Mutating a minibinder against a Brachybacterium PRC-barrel protein

The target, a PRC-barrel domain-containing protein from Brachybacterium (possibly one domain of it): MTRRIPAPQHVLELSGATVHGSDGEHVGRVRDIYLHDATGELAAITVSVGRLRGRTVLLPAVAIAPGALTELFDTPSQALTLVVDAAAARAGAAPPDTAHADPQTLRMAARALGIEDAPV

The starting binder, 69 residues long: SEELEKVYREAYEEYKKKGYSSAEALAQVFLRNKSGDIFPVNGPRRFFKKLGLSDEEAVKAIELYIKLQ

Modelled complex:
């Protein structure tokens, strides 16, 4: 299964979704959604963490648990579950300042979560 | 940024004058101003609302933008 969001309504359902860590603890809510320009595949999300001062973290698509997007689209009130615990997610990298992102930004975000799978 | 929004608004209005629908005009603006291979959806949604576009029009613009690649 690809991570793409092919239907327009799925973008709306993902926006504002509640995010939980692998441990079931609350992380925050989806704020921004990043797509690969050429394919429409999901590249990353950003999640607002905290209530009043709001901090935003960048979570690459690889941080989302297998099947979690399908479950969310089938039952939109369901939380989006990550493959890292909530504490790791809250400590994630900040999103970029630019309108577009690049693959290095996604690699750094994955590395911040401890899930980078890049050969060296 | 406010500077980027001004550029986007001016380009959008040019496309609208050419007869493009709102979704088509915005998709062309994104294509014209592409600066990378991974784009944010919700940042543009806030800008779309400032232009008066509905959520449905905004999502259609994103869909068209992806198709134009």
């Amino acid at each position: 299964m690809t991570r793409r969001i092919p239907a327009p309504q799925h973008v709306l359902e993902l926006s504002g979704a509640t995010v939980h860590g692998s441990d079931g603890e609350h992380v925050g809510r989806v704020r921004d959604i990043y797509l690969h320009d050429a394919t429409g595949e999901l590249a990353a999300i950003t999640v607002s963490v905290g209530r009043l001062r709001g901090r935003t973290v960048l979570l690459p698509a690889v941080a989302i648990a297998p099947g979690a997007l399908t479950e969310l689209f089938d039952t939109p009130s369901q939380a989006l579950t990550l493959v890292v615990d909530a504490a790791a997610a809250r400590a994630g990298a900040a999103p970029p300042d630019t309108a577009h992102a690049d693959p290095q930004t996604l690699r750094m975000a994955a590395r911040a979560l401890g899930i980078e799978d890049a050969p060296v | 940024s406010e500077e980027l929004e001004k550029v986007y608004r001016e380009a959008y209005e040019e496309y609208k004058k050419k007869g493009y629908s709102s979704a088509e005009a915005l998709a062309q603006v994104f294509l014209r101003n592409k600066s990378g291979d991974i784009f944010p959806v919700n940042g543009p949604r806030r800008f779309f609302k400032k232009l008066g576009l509905s959520d449905e029009e905004a999502v259609k613009a994103i869909e068209l933008y992806i198709k134009l690649q």

The site on the target includes a strand from Arg31 to His36, the following loop with Asp37, a helix bearing Pro8, Val11 and Leu12, and a stretch from Asp97 to Leu106. Every structure and binding outcome here is a computational prediction rather than a measurement. Each mutant is compared with the baseline, the best design so far. At first that is the starting binder, which cannot be placed reliably on the target.

1. What does p.Asp37Tyr do in a binder loop? Prediction: it is harmful. A small acid becomes an aromatic ring, but neither version has a dependable pose, so contacts cannot say why.

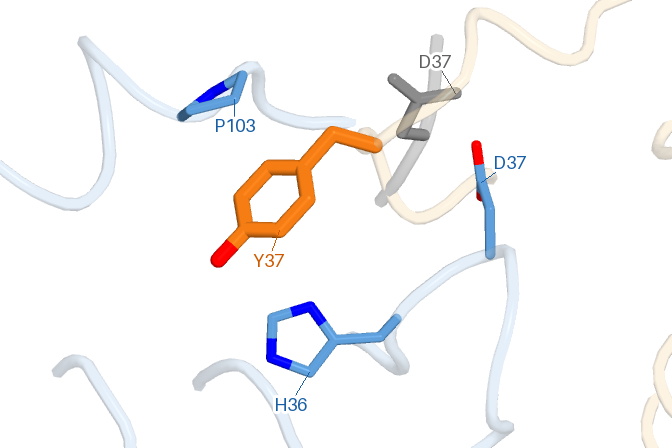
Binder p.Asp37Tyr, old side chain gray and new orange, with target His36, Asp37 and Pro103 in blue. Here and below, any dashes link polar atoms that lie close in one sampled model; a bond that most other predictions lack is treated as absent in the text.

2. How does p.Phe39Asp + p.Ile66Val fare? Prediction: the pair is harmful. The binder's strand and fourth helix both lose hydrophobic bulk, and its placement remains uncertain.

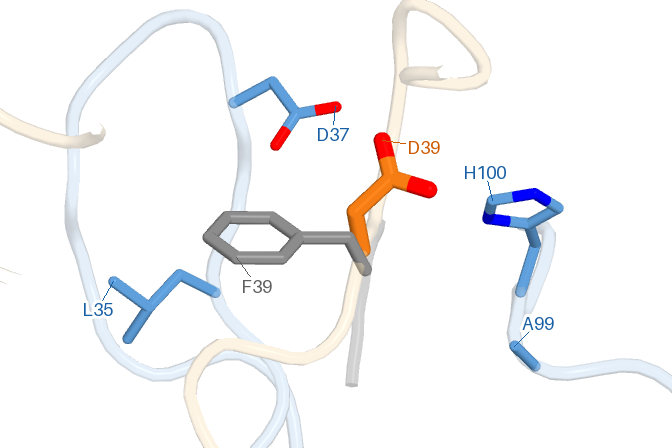
Binder p.Phe39Asp with target Leu35, Asp37, Ala99 and His100.

3. What about p.Gly43Tyr, in the binder's third helix? Prediction: harmless, with about the same standing as before. The added ring brings no settled pose, and the mutation is not kept.

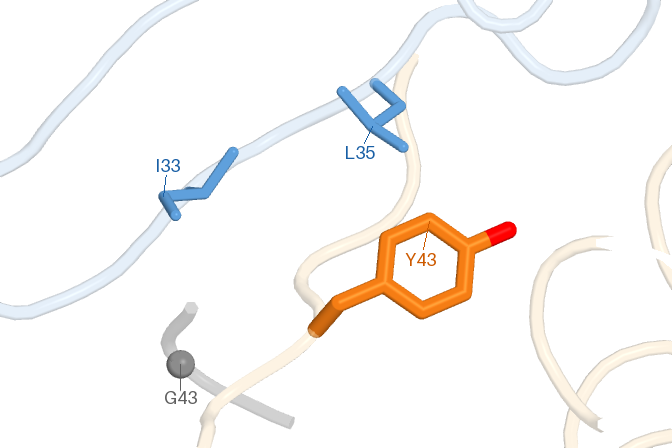
Binder p.Gly43Tyr with target Ile33 and Leu35, the old binder overlaid on the new pose.

4. What comes of p.Phe39Ala + p.Val59Gln? Prediction: this is harmful. The binder's strand loses a ring and its fourth helix gains a polar group, with no trustworthy interface to interpret.

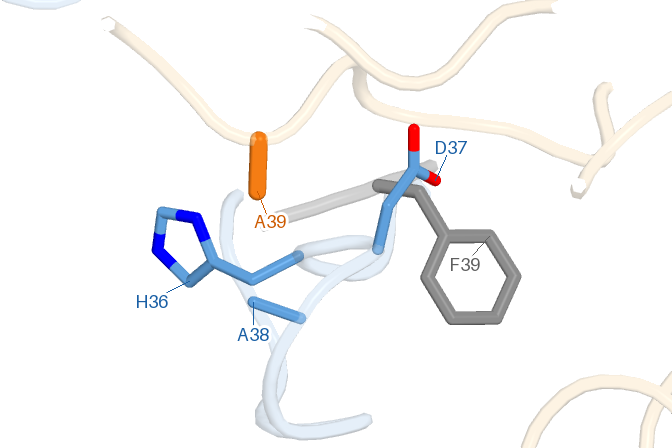
Binder p.Phe39Ala with target His36, Asp37 and Ala38, the old binder overlaid on the new pose.

5. How does a binder loop respond to p.Gly36Pro? Prediction: the change is harmful. Proline restricts a backbone that glycine leaves flexible, though without a reliable pose that explanation is a guess.

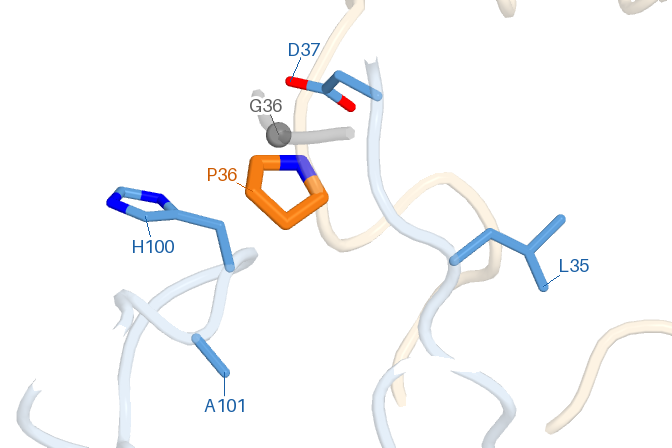
Binder p.Gly36Pro with target Leu35, Asp37 and His100, the old binder overlaid on the new pose.

6. What follows from p.Ile38Gln + p.Val59Glu? Prediction: a harmful effect. Hydrophobic side chains in the binder's strand and fourth helix turn polar, and the docking stays unresolved.

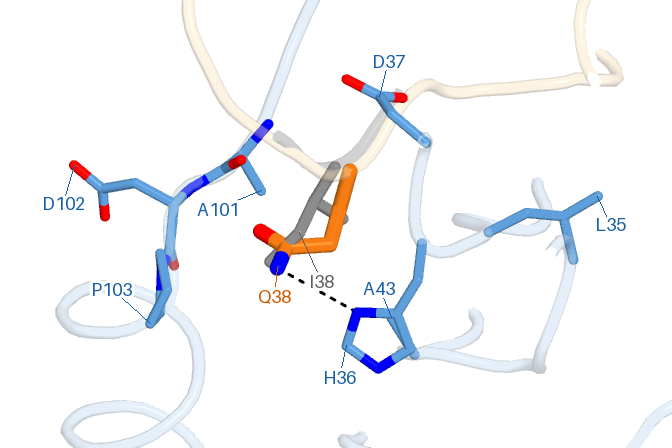
Binder p.Ile38Gln with target His36, Ala43, Ala101 and Pro103.

7. What does p.Val59Leu do in the fourth helix? Prediction: it is helpful, and becomes the baseline. The binder now has a credible pose, with its Leu59 resting against target Pro8 and Val11. Leucine's longer reach plausibly lets it meet this hydrophobic patch.

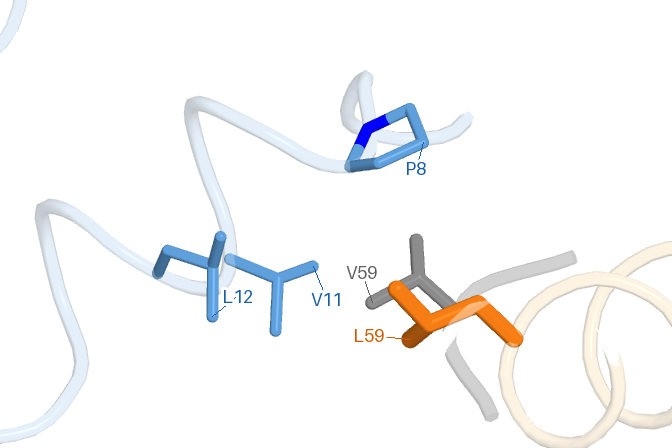
Binder p.Val59Leu with target Pro8, Val11 and Leu12.

8. How does p.Lys34Arg + p.Lys60Glu compare? Prediction: the combination is harmful. The binder's loop residue Lys34 lies against target Asp37 and His100, which arginine only grazes, while position 60 makes no lasting contact either way. Some contacts appear elsewhere, but the backbones of binder Ile38 and Val41 lose hydrogen bonds to target Asp37 and Asp32, respectively.

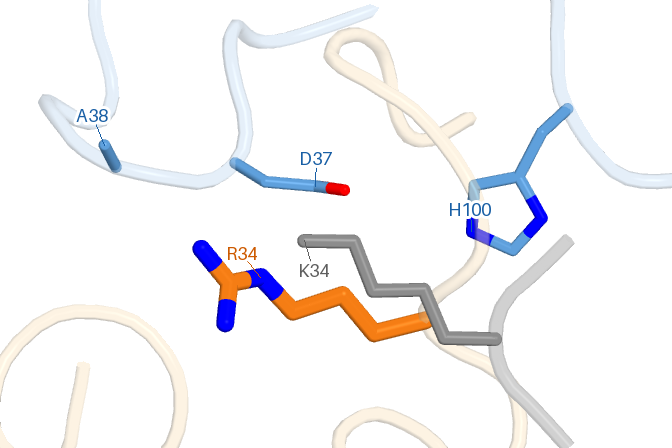
Binder p.Lys34Arg with target Asp37, Ala38 and His100.

9. And p.Lys60Glu alone? Prediction: harmless, and the baseline stays. Neither side chain engages the target, and losing a like-charge approach between binder Arg46 and target Arg31 brings no evident gain. This suggests that p.Lys34Arg was the liability in the previous pair.

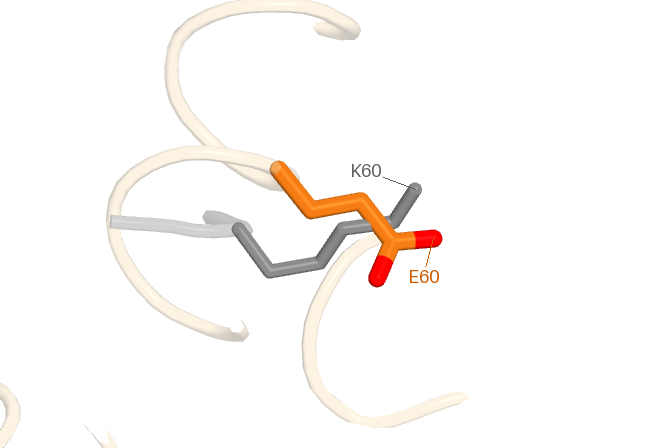
Binder p.Lys60Glu, with no target residue near enough to draw.

10. What happens with p.Ile38Leu + p.Tyr65Lys? Prediction: it is very harmful, and the pose becomes unreliable. Binder Ile38 had filled a pocket lined by target Tyr34, His36, Ala43, Ala101 and Leu106. Binder Tyr65, in the fourth helix, had hydrogen-bonded to target Asp37 and His100. Disturbing either could be responsible.

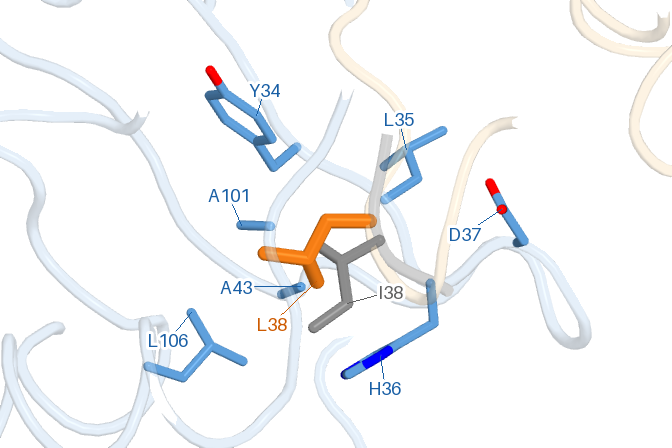
Binder p.Ile38Leu with target Tyr34, His36, Ala43 and Leu106.

11. What is the effect of p.Lys34Arg + p.Ile38Asn + p.Gly43Lys + p.Pro44Met? Prediction: the set is helpful, and all four carry forward. Binder Asn38 touches less of the pocket than isoleucine but hydrogen-bonds to the backbone of target Ala101. Binder Lys43 keeps glycine's backbone bond to target Asp32, position 44 still lacks steady contact, and Arg34 only brushes target Asp37. New hydrogen bonds from binder Ser35 and Gly36 to that aspartate may outweigh one lost from Phe39, but no single mutation can take the credit.

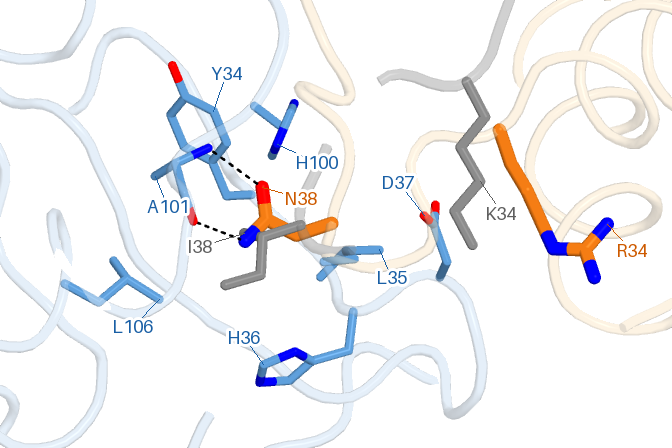
Binder p.Ile38Asn + p.Lys34Arg with target Tyr34, Asp37, His100 and Ala101.

12. Where does p.Pro40Ala + p.Arg45Phe lead? Prediction: it is helpful, giving a new baseline. In the binder's strand, Ala40 keeps proline's contact with target Tyr34 but not Ala99. In its third helix, Phe45 meets target Leu12, whereas arginine lay against Val11. A ring probably suits that nonpolar surface, and alanine frees a backbone NH. Binder Asn42 also trades a hydrogen bond to target Ser15 for one to the Ile33 backbone.

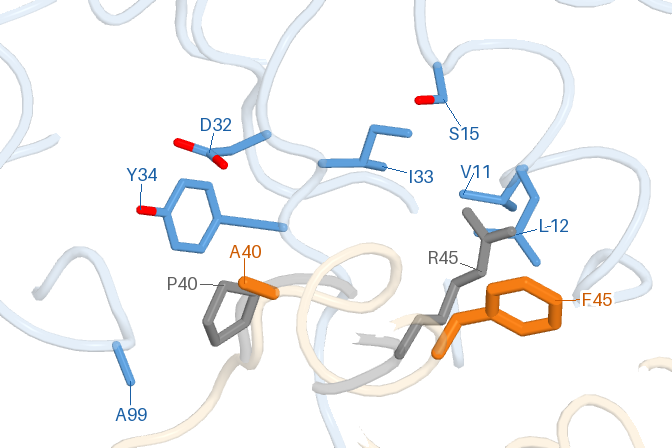
Binder p.Pro40Ala + p.Arg45Phe with target Val11, Leu12, Tyr34 and Ala99.

13. What if two earlier residues return, as p.Asn38Ile + p.Ala40Pro? Prediction: this is strongly harmful. Binder Ile38 refills the pocket but lacks asparagine's contacts with target Asp37 and His100. Binder Pro40 regains target Ala99, while binder Ile66 leaves target Ile5. Fuller packing at the mutated positions evidently does not ensure a better design.

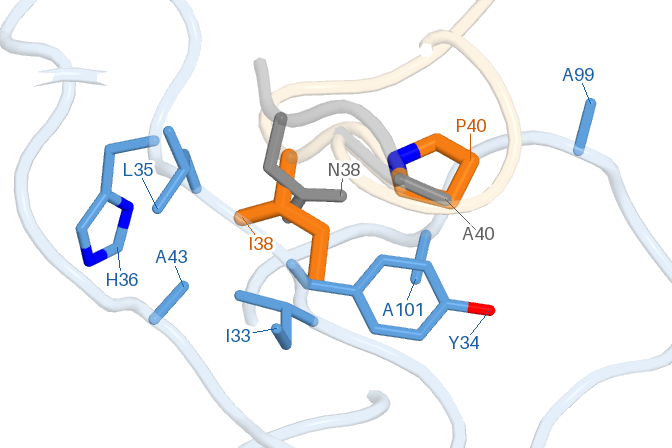
Binder p.Asn38Ile + p.Ala40Pro with target Tyr34, His36, Ala99 and Ala101.

14. And the reversal p.Asn38Ile + p.Phe45Arg? Prediction: harmful. Isoleucine again occupies the pocket, but binder Arg45 only skims the target helix where phenylalanine sat against Leu12, and binder Asn42 lets go of target Ile33. Those losses may matter, though the two mutations cannot be separated.

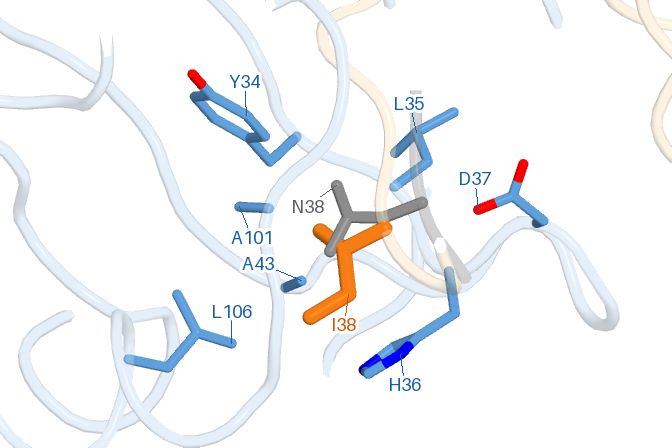
Binder p.Asn38Ile with target Tyr34, His36, Ala43 and Leu106.

15. How does p.Asp37Pro + p.Ala40Leu + p.Phe45Tyr + p.Arg46Lys turn out? Prediction: the set is very harmful. Binder Pro37 adds contact with target Pro103, and binder Leu40 reaches beyond target Tyr34 to Asp32 and Ala99. Binder Tyr45 stays on target Leu12, and position 46 remains unengaged. Binder Asn38 and Ile66 lose target His100 and Ile5, respectively, but the contacts do not explain so large a drop.

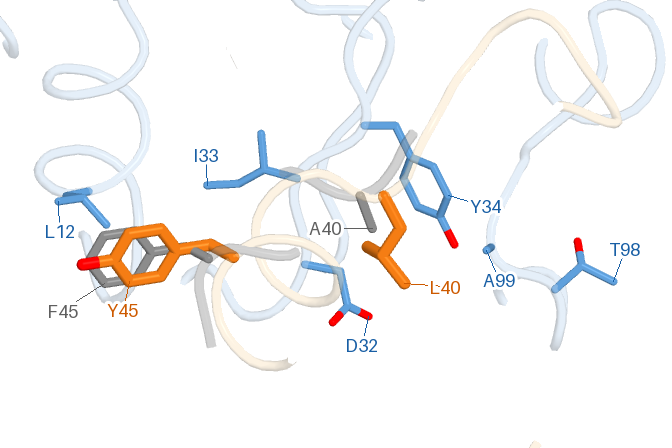
Binder p.Ala40Leu + p.Phe45Tyr with target Leu12, Asp32, Tyr34 and Ala99.

16. What does p.Asn38Lys + p.Asn42Ala do? Prediction: the pair is helpful and joins the baseline. Where asparagine touched target His100, binder Lys38 lies against His36, Ala43, Ala101 and Leu106, pairing backbones with Ala101. Its long carbon chain may serve as a flexible pocket filler. In the third helix, binder Ala42 gives up hydrogen bonds to target Arg31 and Ile33 but bonds to Asp32 through its backbone. Binder Asp37 and Phe39 gain backbone hydrogen bonds too.

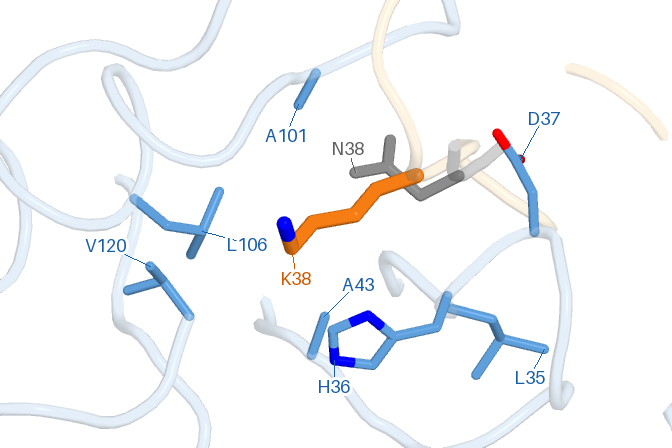
Binder p.Asn38Lys with target His36, Ala43, Ala101 and Leu106.

17. What about p.Ala40Asn + p.Leu59Ile? Prediction: it is harmful. Target Asp32 gains a hydrogen bond from binder Asn40 and a salt bridge with Arg46, but loses its bonds to the binder backbone at Val41 and Ala42, perhaps through competition. Binder Ile59 also keeps target Gln9 while losing Pro8, another possible cost.

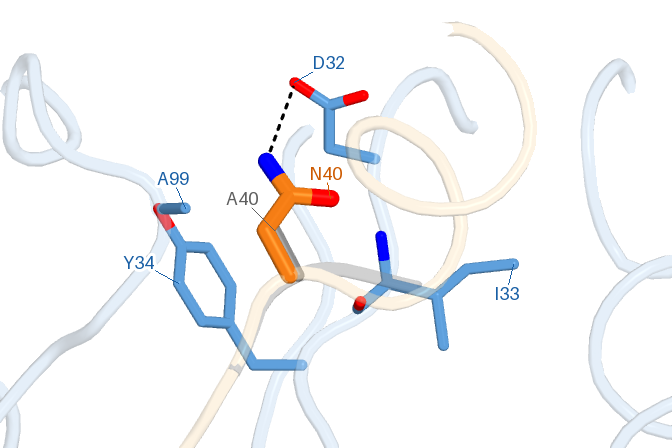
Binder p.Ala40Asn with target Asp32, Ile33, Tyr34 and Ala99.

18. How does p.Lys38Leu + p.Phe39Glu + p.Lys43Glu + p.Ile66Ala fare? Prediction: severely harmful, leaving no dependable pose. Besides the pocket residue, this replaces binder Phe39 on target Leu35 and Asp37, Lys43 on target Thr98 and Ala99, and Ile66 on target Thr39 and Gly40. Lost packing and new acids near the target's aspartates are both plausible causes.

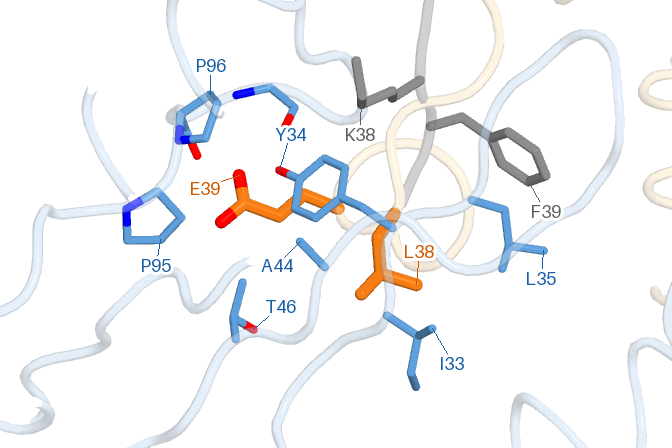
Binder p.Lys38Leu + p.Phe39Glu with target Ile33, Tyr34 and Leu35, the mutant overlaid on the earlier pose.

19. What comes of p.Phe39Trp + p.Ala42Arg? Prediction: the pair is highly harmful, and the binder can no longer be placed with confidence. Binder Phe39 had paired backbones with target Leu35, and binder Ala42 had sat against target Asp32. Larger side chains may crowd these close approaches.

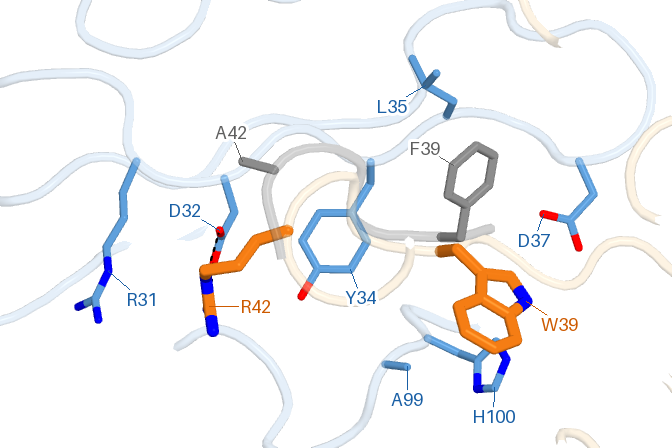
Binder p.Phe39Trp + p.Ala42Arg with target Arg31, Asp32, Leu35 and Asp37.

The best design is mutant 16, predicted to be far better than the start and to form a well-defined interface. It carries p.Lys34Arg + p.Ile38Lys + p.Pro40Ala + p.Asn42Ala + p.Gly43Lys + p.Pro44Met + p.Arg45Phe + p.Val59Leu.

Its sequence: SEELEKVYREAYEEYKKKGYSSAEALAQVFLRNRSGDKFAVAKMFRFFKKLGLSDEEALKAIELYIKLQ

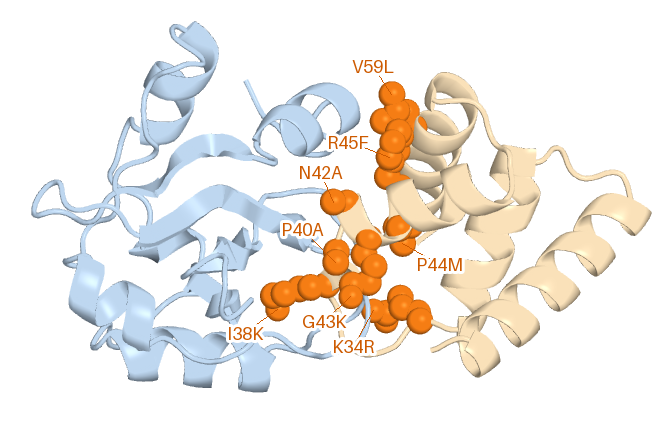
The final complex, target pale blue and binder pale orange, with side chains that differ from the start as orange spheres.

The predictions favor a binder anchored by backbone hydrogen bonds. Binder residues 37 to 41 pair with target Ile33, Leu35 and Asp37 along one segment and Ala99 and Ala101 along another, while target Asp32 bonds to the start of the binder's third helix. The favored binder side chains here are lysine at 38 for the pocket, phenylalanine at 39 and small alanines at 40 and 42, although none was tested alone.

Around that core, the predictions favor hydrophobic cover for the target helix, with binder Leu59 and Ile62 on Pro8, and binder Val41 and Phe45 on Leu12. Leu59 is the only gain traced to a single mutation. Target Asp37 takes polar partners, a salt bridge from binder Arg34 and a hydrogen bond from Tyr65, though Arg34 has no demonstrated benefit of its own.

On the evidence of combined mutations, the binder changes to avoid are replacing Phe39 or Tyr65, putting leucine at 38, enlarging the alanines at 40 and 42, and adding acids near the target's aspartates. Extra contacts alone are a poor guide, since several mutants gain them and are still predicted to do worse.